Client: The target is RelE, the toxin of a bacterial addiction module: MNTHPTKWTLEFTERANKDFKKLDAETYRRIKNFIDKSLLQAENPRLLGKPLSGNLKEFWRYRVGDYRLVCEIFDHKLTIVALKIDHRSKVYKKVHLLKSSV

The starting design is an 81-residue minibinder: MSPRAIELIEVVDYLRSEMRSHLNELSPEMRQVVFNFVAKHAAAVATYGDNPARLDEYREEIRDVLAVVRYAADRYREAQQ

Co-folded model of the target and the binder:
């Protein structure tokens, strides 16, 4: 009898940590609430999001308002690793990125 | 050419440059995934050049792949002695 719920944990890459720390307080709370109350509580966290295109089947995208989280899911460790947190309409000025940022 | 099509070409070029700079830090499997994405999206301008919704979709896919490439390179560096 399976009466014990699945417990997922979340890890942040260094880049995702930087993304998280740059958020304003309201957005931070929205994303943290999604993580704590929805993502980590889900029996199957995949059902809350969509897979990335192509054969990147380990990578999933989640929406929280106008922000998106890209994560990798490790079933055997019950671990989710957040890779990126960006506003959905963020414009990549690739010339600026190629010049090593602003 | 439309501003969105120009932006897609620049993002595809950027993705190719990022992969090239990390060649030794990507597995053969990951290199193949990125090559396939670049080839697919480089063709998108010729196929869907004046369809803004499709171009926006491809641009978002490329941004996600860039995040994965950087993550894969970081993992490789962290594993090195």
């Amino acid at each position: 009898m399976n009466t014990h719920p699945t417990k997922w944990t979340l890890e942040f890459t260094e880049r995702a940590n930087k993304d998280f720390k740059k958020l304003d307080a309201e957005t931070y709370r929205r994303i943290k609430n999604f993580i704590d109350k929805s993502l980590l509580q889900a029996e199957n966290p995949r059902l809350l999001g969509k897979p990335l295109s192509g054969n990147l089947k380990e990578f999933w995208r989640y929406r929280v308002g106008d922000y998106r989280l890209v994560c990798e899911i490790f079933d055997h460790k019950l671990t989710i690793v957040a890779l990126k947190i960006d506003h959905r309409s963020k414009v990549y000025k690739k010339v600026h990125l190629l010049k090593s940022s602003v | 050419m439309s501003p969105r099509a120009i932006e897609l070409i620049e993002v595809v070029d950027y993705l190719r440059s990022e992969m090239r700079s990390h060649l030794n830090e990507l597995s053969p499997e990951m290199r193949q995934v990125v090559f396939n994405f670049v080839a697919k999206h480089a063709a998108a301008v010729a196929t869907y050049g004046d369809n803004p919704a499709r171009l926006d979709e491809y641009r978002e896919e490329i941004r996600d792949v860039l995040a994965v490439v950087r993550y894969a390179a970081d993992r490789y560096r962290e594993a090195q002695q």

How does it sit?

Consultant: Every structure and effect here is predicted, and nothing rests on binding measurements. The binder's third helix lies across the target's strands, meeting nonpolar target residues such as F59 and V70 and charged ones such as R61, R68 and K84. Helix 2 touches a target loop at S53 and L56. Each variant is compared with the template, the best design so far.

Client: Binder D64, in helix 3, rests against target L52 and V70 and forms salt bridges with R61 and K84. Is D64->Q a gain or a loss for binding?

Consultant: A large predicted loss. No reliable pose emerges, probably because neutral glutamine cannot balance those positive charges.

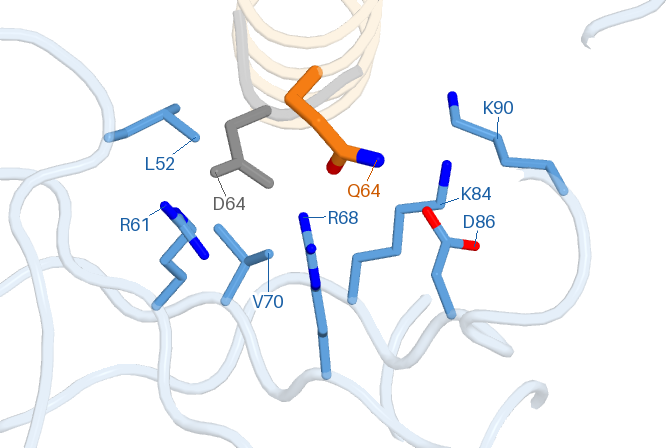
D64->Q near target R61 and K84, with the old side chain gray, the new one orange and target residues blue. In every panel, a dashed line is a polar contact in that particular model; the text follows the consensus of the predictions, so the two can differ.

Client: Binder R63, next door, touches target Y92 and hydrogen-bonds to the backbone of R88. Does R63->M reduce affinity?

Consultant: No, predicted affinity increases, and this becomes the template. Methionine keeps the Y92 contact, though the hydrogen bond goes, as does binder E60's salt bridge to target R68. Removing a positive charge near a basic surface may outweigh both.

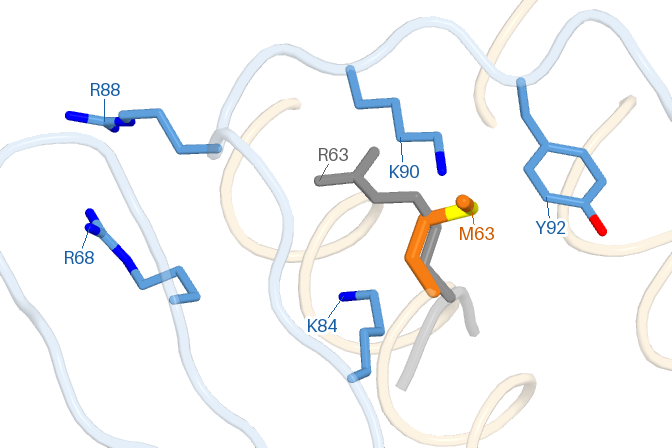
R63->M beside target R88 and Y92.

Client: Binder E60, in helix 3, now pairs with target R88. True or false: E60->D would boost affinity.

Consultant: True, modelled affinity rises, and the substitution is kept. Aspartate bridges both target R68 and R88, so the shorter acid seems to place its charge better. In helix 1, binder E10 gains a salt bridge to target K99, and binder V11 meets target Y92.

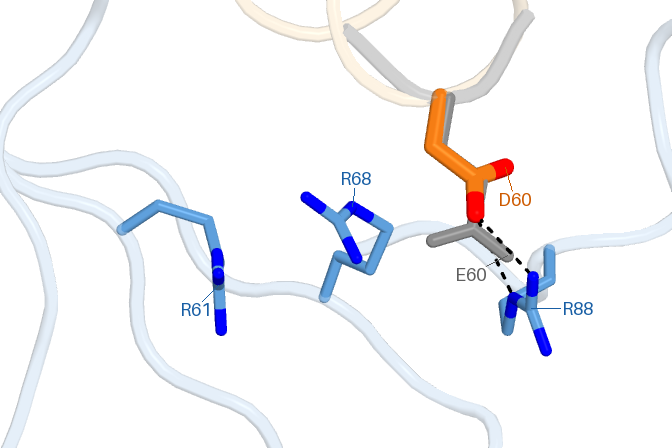
E60->D with target R61, R68 and R88.

Client: Binder V11 touches target V91, Y92 and V95. In helix 3, binder R59 contacts target R88 and V91, and binder V68 meets target F59. Is the variant with V11->F, R59->W and V68->I worse at binding than the template?

Consultant: Yes, it is predicted to be far worse, with no dependable pose. Extra bulk may crowd the interface, but this variant cannot single out a cause.

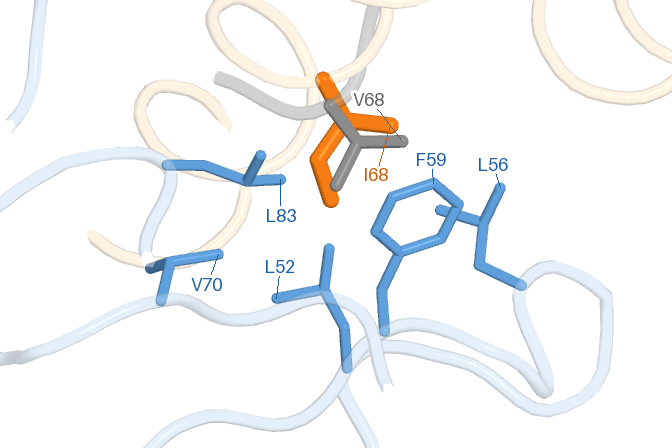
V68->I near target L52, F59 and V70.

Client: Binder R59 leans on target V91 and hydrogen-bonds to the backbone of R88, despite their like charges. Is R59->W alone a gain or a loss?

Consultant: A large computed loss. Tryptophan reaches target V91, K94 and L98, but the hydrogen bond disappears, the pose shifts, and binder D60 loses its bridge to target R88. Accommodating the ring seems to pull other contacts apart.

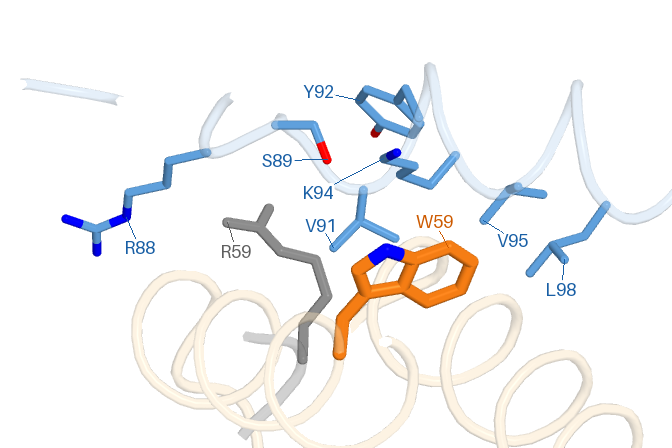
R59->W among target R88, V91, K94 and L98.

Client: In helix 3, binder R59 bonds to target R88, binder D60 bridges target R68 and R88, and binder V65 touches target L56. Do R59->H, D60->S and V65->L together reduce affinity?

Consultant: Yes, predicted affinity falls. In a shifted pose, histidine and serine bond to the target backbone at V91 and R88 respectively, while leucine only grazes L52 and L56. Losing the aspartate's salt bridges may contribute, though that change is not isolated.

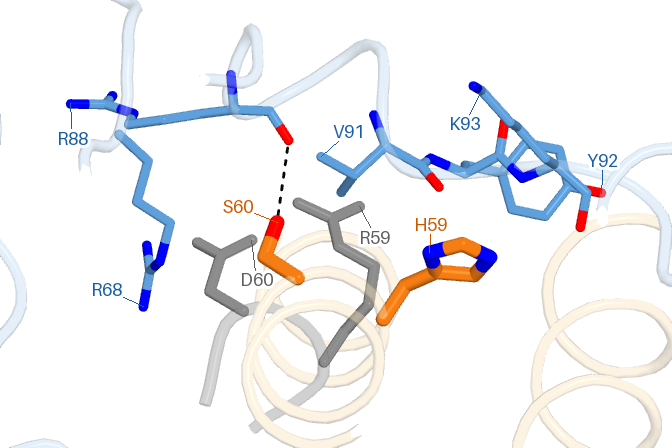
R59->H and D60->S near target R68, R88 and V91.

Client: Binder H22 in helix 1 and F35 in helix 2 have no lasting target contact, while R59 meets target R88 and V91. True or false: H22->L, F35->L and R59->L would boost affinity.

Consultant: False; modelled affinity goes down. Binder L59 touches target V91 but cannot make the side-chain hydrogen bond, and binder D60 loses its bridge to target R88. Any of the substitutions could contribute.

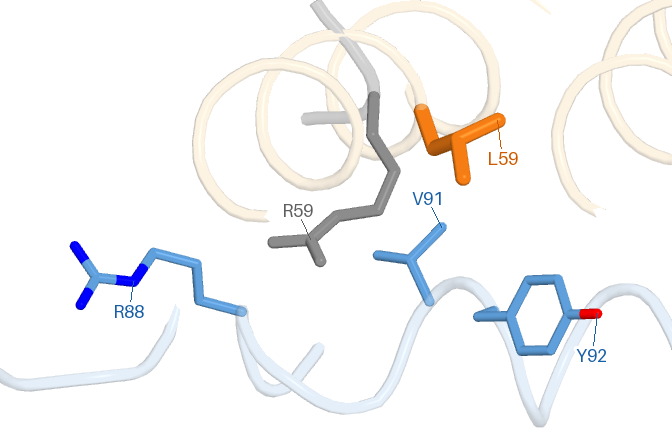
R59->L beside target R88, V91 and Y92.

Client: Is R59->L alone, replacing that same partner of target R88 and V91, worse than the template?

Consultant: Yes, predicted binding is worse. Leucine finds no steady partner here. This substitution is enough to hurt, which suggests the position needs a polar tip.

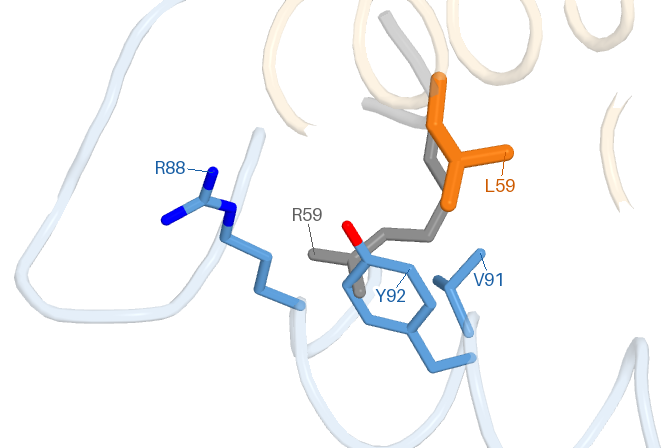
R59->L with target R88, V91 and Y92.

Client: Binder Y14, in helix 1, lies against target V95 and L98. Is Y14->F a gain or a loss?

Consultant: A predicted loss. Phenylalanine keeps L98 but loses V95, and binder E61 lets go of target S53. The hydroxyl may help position the ring, though the contacts do not show how.

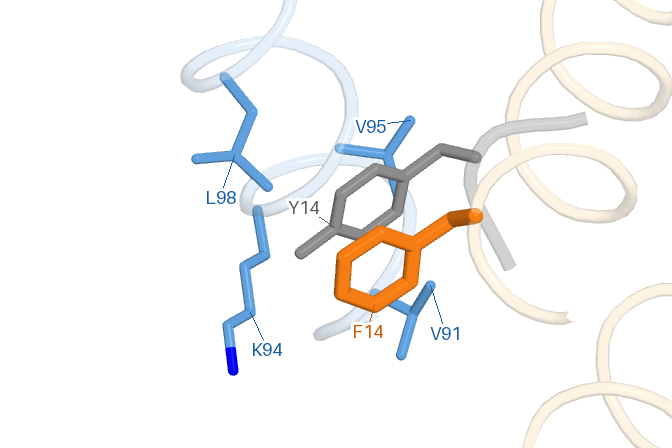
Y14->F near target V95 and L98.

Client: Binder V68 sits against target F59. Does V68->Y reduce affinity?

Consultant: Yes, computed affinity drops sharply, and no convincing pose remains. A large ring with a polar end probably cannot fit where valine meets this nonpolar patch.

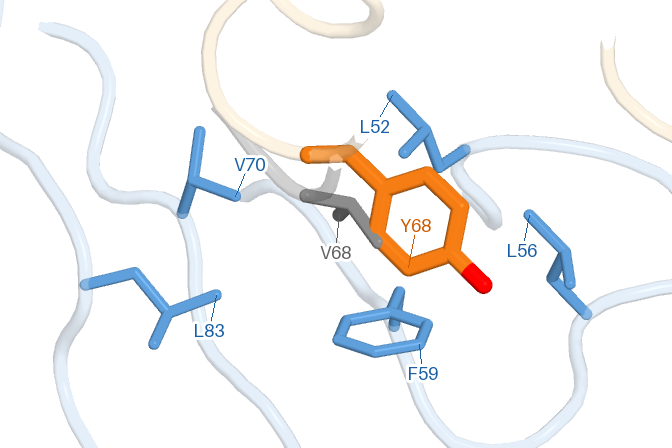
V68->Y among target L52, F59 and V70.

Client: Binder D74, late in helix 3, only brushes target R15. True or false: D74->Y would boost affinity.

Consultant: False; predicted affinity stays about level, so the template stands. Tyrosine finds no stable contact. The pose shifts, with binder E57 gaining bridges to target R63 and R68 while helix 1 loses contacts with target V95 and K99, perhaps an even trade.

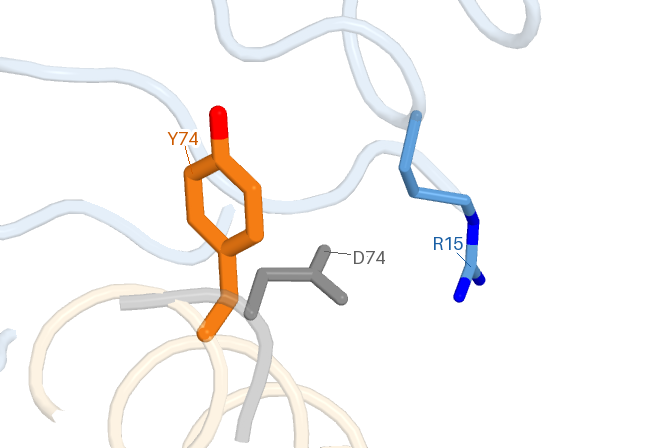
D74->Y beside target R15.

Client: Binder E7, in helix 1, touches target Y92. Is the E7->W variant worse at binding than the template?

Consultant: Yes, worse in the prediction. Tryptophan keeps Y92 and adds packing and a backbone hydrogen bond at target K93. However, the binder moves and its E10 loses the bridge to target K99, so the local gain may cost more elsewhere.

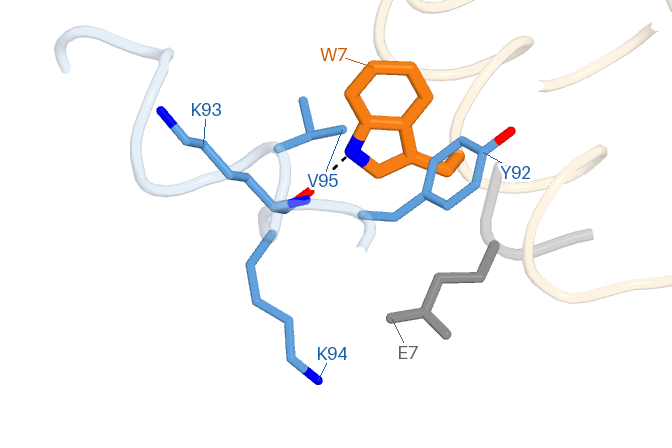
E7->W near target Y92 and K93, with the old binder laid onto the new pose.

Client: In helix 3, binder M63 touches target V91, and binder D64 now bridges target R68 and K84. Binder Y71 rests on target T13, F59 and L83 and hydrogen-bonds to E72. Are M63->N, D64->Q and Y71->K together a gain or a loss?

Consultant: A large predicted loss, without a trustworthy pose. D64->Q is damaging alone in the starting design, and giving up nonpolar packing at the other positions may compound it.

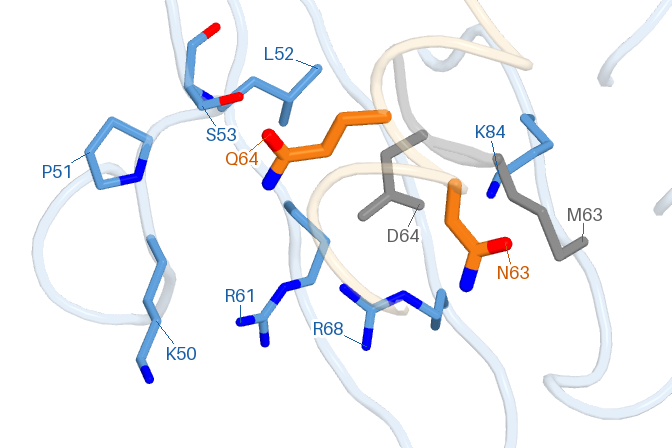
D64->Q and M63->N near target R61, R68 and K84, with the variant laid onto the earlier design's pose.

Client: Does R59->Q, changing the binder's contact with target V91 and the R88 backbone, reduce affinity?

Consultant: No, modelled affinity holds steady, and the template keeps arginine. Glutamine preserves the backbone hydrogen bond and adds one to target Y92. Since leucine and tryptophan lose that backbone bond, hydrogen bonding seems to matter more here than charge.

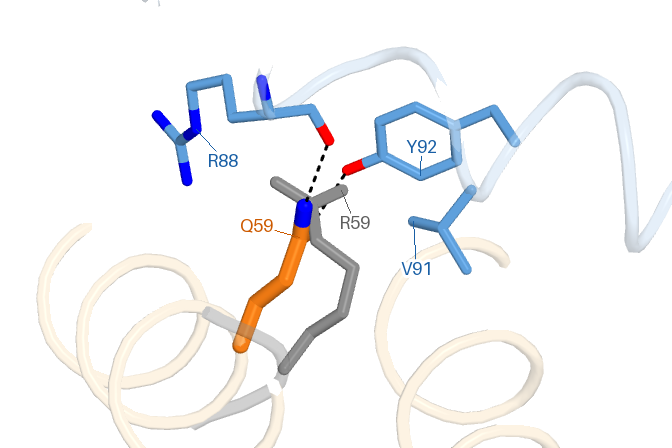
R59->Q with target R88, V91 and Y92.

Client: Binder L8, in helix 1, touches target Y92. In helix 3, binder D64 bridges target R68 and K84, and binder R75 pairs with target E72. True or false: L8->V, D64->W and R75->E would boost affinity.

Consultant: False; predicted affinity falls steeply, with no credible pose. Tryptophan removes a well-paired charge, glutamate may repel E72, and valine has less reach, but their effects cannot be separated.

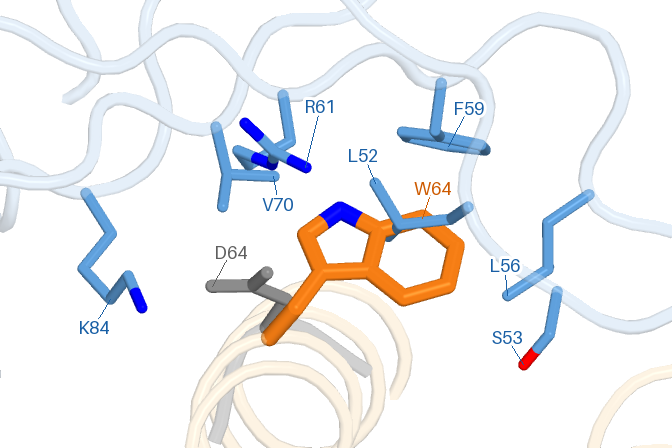
D64->W near target L52, R61 and K84, with the variant laid onto the earlier design's pose.

Client: Binder D13 and R20 in helix 1, and N24 in the following loop, make no steady target contact. Is the variant with D13->E, R20->I and N24->P worse than the template?

Consultant: No, it is predicted to bind better and becomes the template. The new residues make no steady contact either. Elsewhere, binder D56 gains a bridge to target R88, while some packing on target S53 and L56 goes. Glutamate may favor the helix and proline may stiffen the loop, but the contacts do not settle the cause.

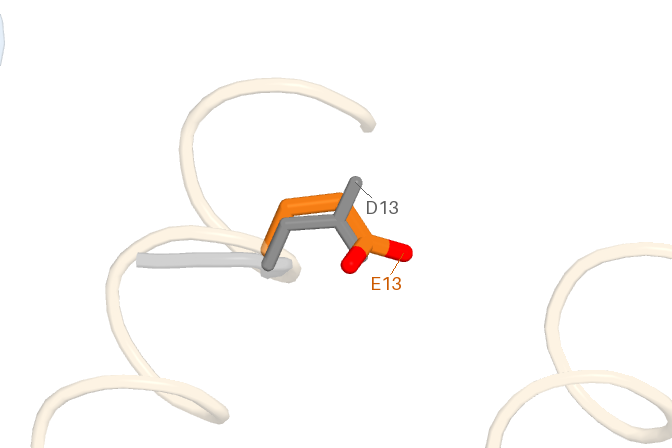
D13->E, with no target residue close enough to be drawn.

Client: Binder E10, in helix 1, pairs with target K99. Is E10->W a gain or a loss?

Consultant: Neither; the prediction is a wash, and E10 stays. Tryptophan merely skims target V95, suggesting that the salt bridge is dispensable.

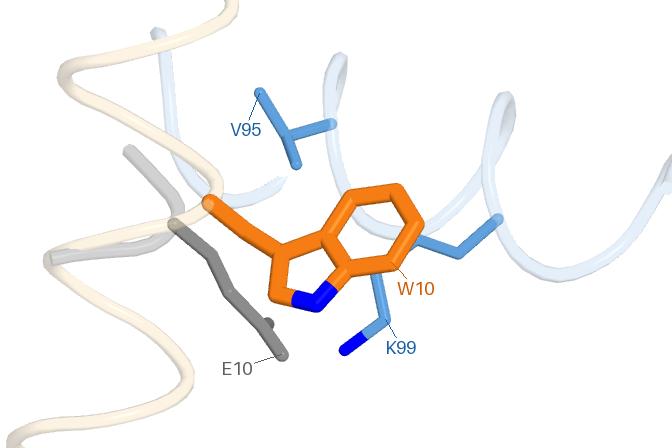
E10->W beside target V95 and K99.

Client: Which design is best overall?

Consultant: The one carrying D13->E, R20->I, N24->P, E60->D and R63->M. It is predicted to bind far better than the start, with a confidently modelled interface: MSPRAIELIEVVEYLRSEMISHLPELSPEMRQVVFNFVAKHAAAVATYGDNPARLDEYRDEIMDVLAVVRYAADRYREAQQ

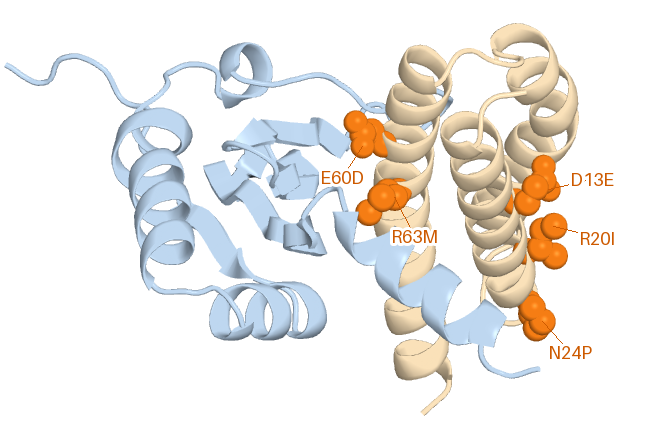
The final complex, with the target pale blue, the binder pale orange and side chains that differ from the start as orange spheres.

Client: What does this target want from a binder?

Consultant: The predictions favor short acids along helix 3 facing the target's basic residues: binder D60 between target R68 and R88, supported by binder D56, and binder D64 beside target R61. They prefer methionine to arginine at binder position 63, and a flexible hydrogen-bond donor, arginine or glutamine, at 59.

Nonpolar packing completes the interface. Compact binder V68 meets target F59, as does binder Y71, which also bonds to target E72 but is never varied alone. In helix 1, binder V11 and Y14 cover the target helix from V91 to L98, with tyrosine preferred over phenylalanine at 14.

The predictions argue against neutralizing binder D64, putting a nonpolar side chain at 59, or forcing large rings into 7, 59 or 68. New local contacts seem to be worth little when they displace the rest of the binder.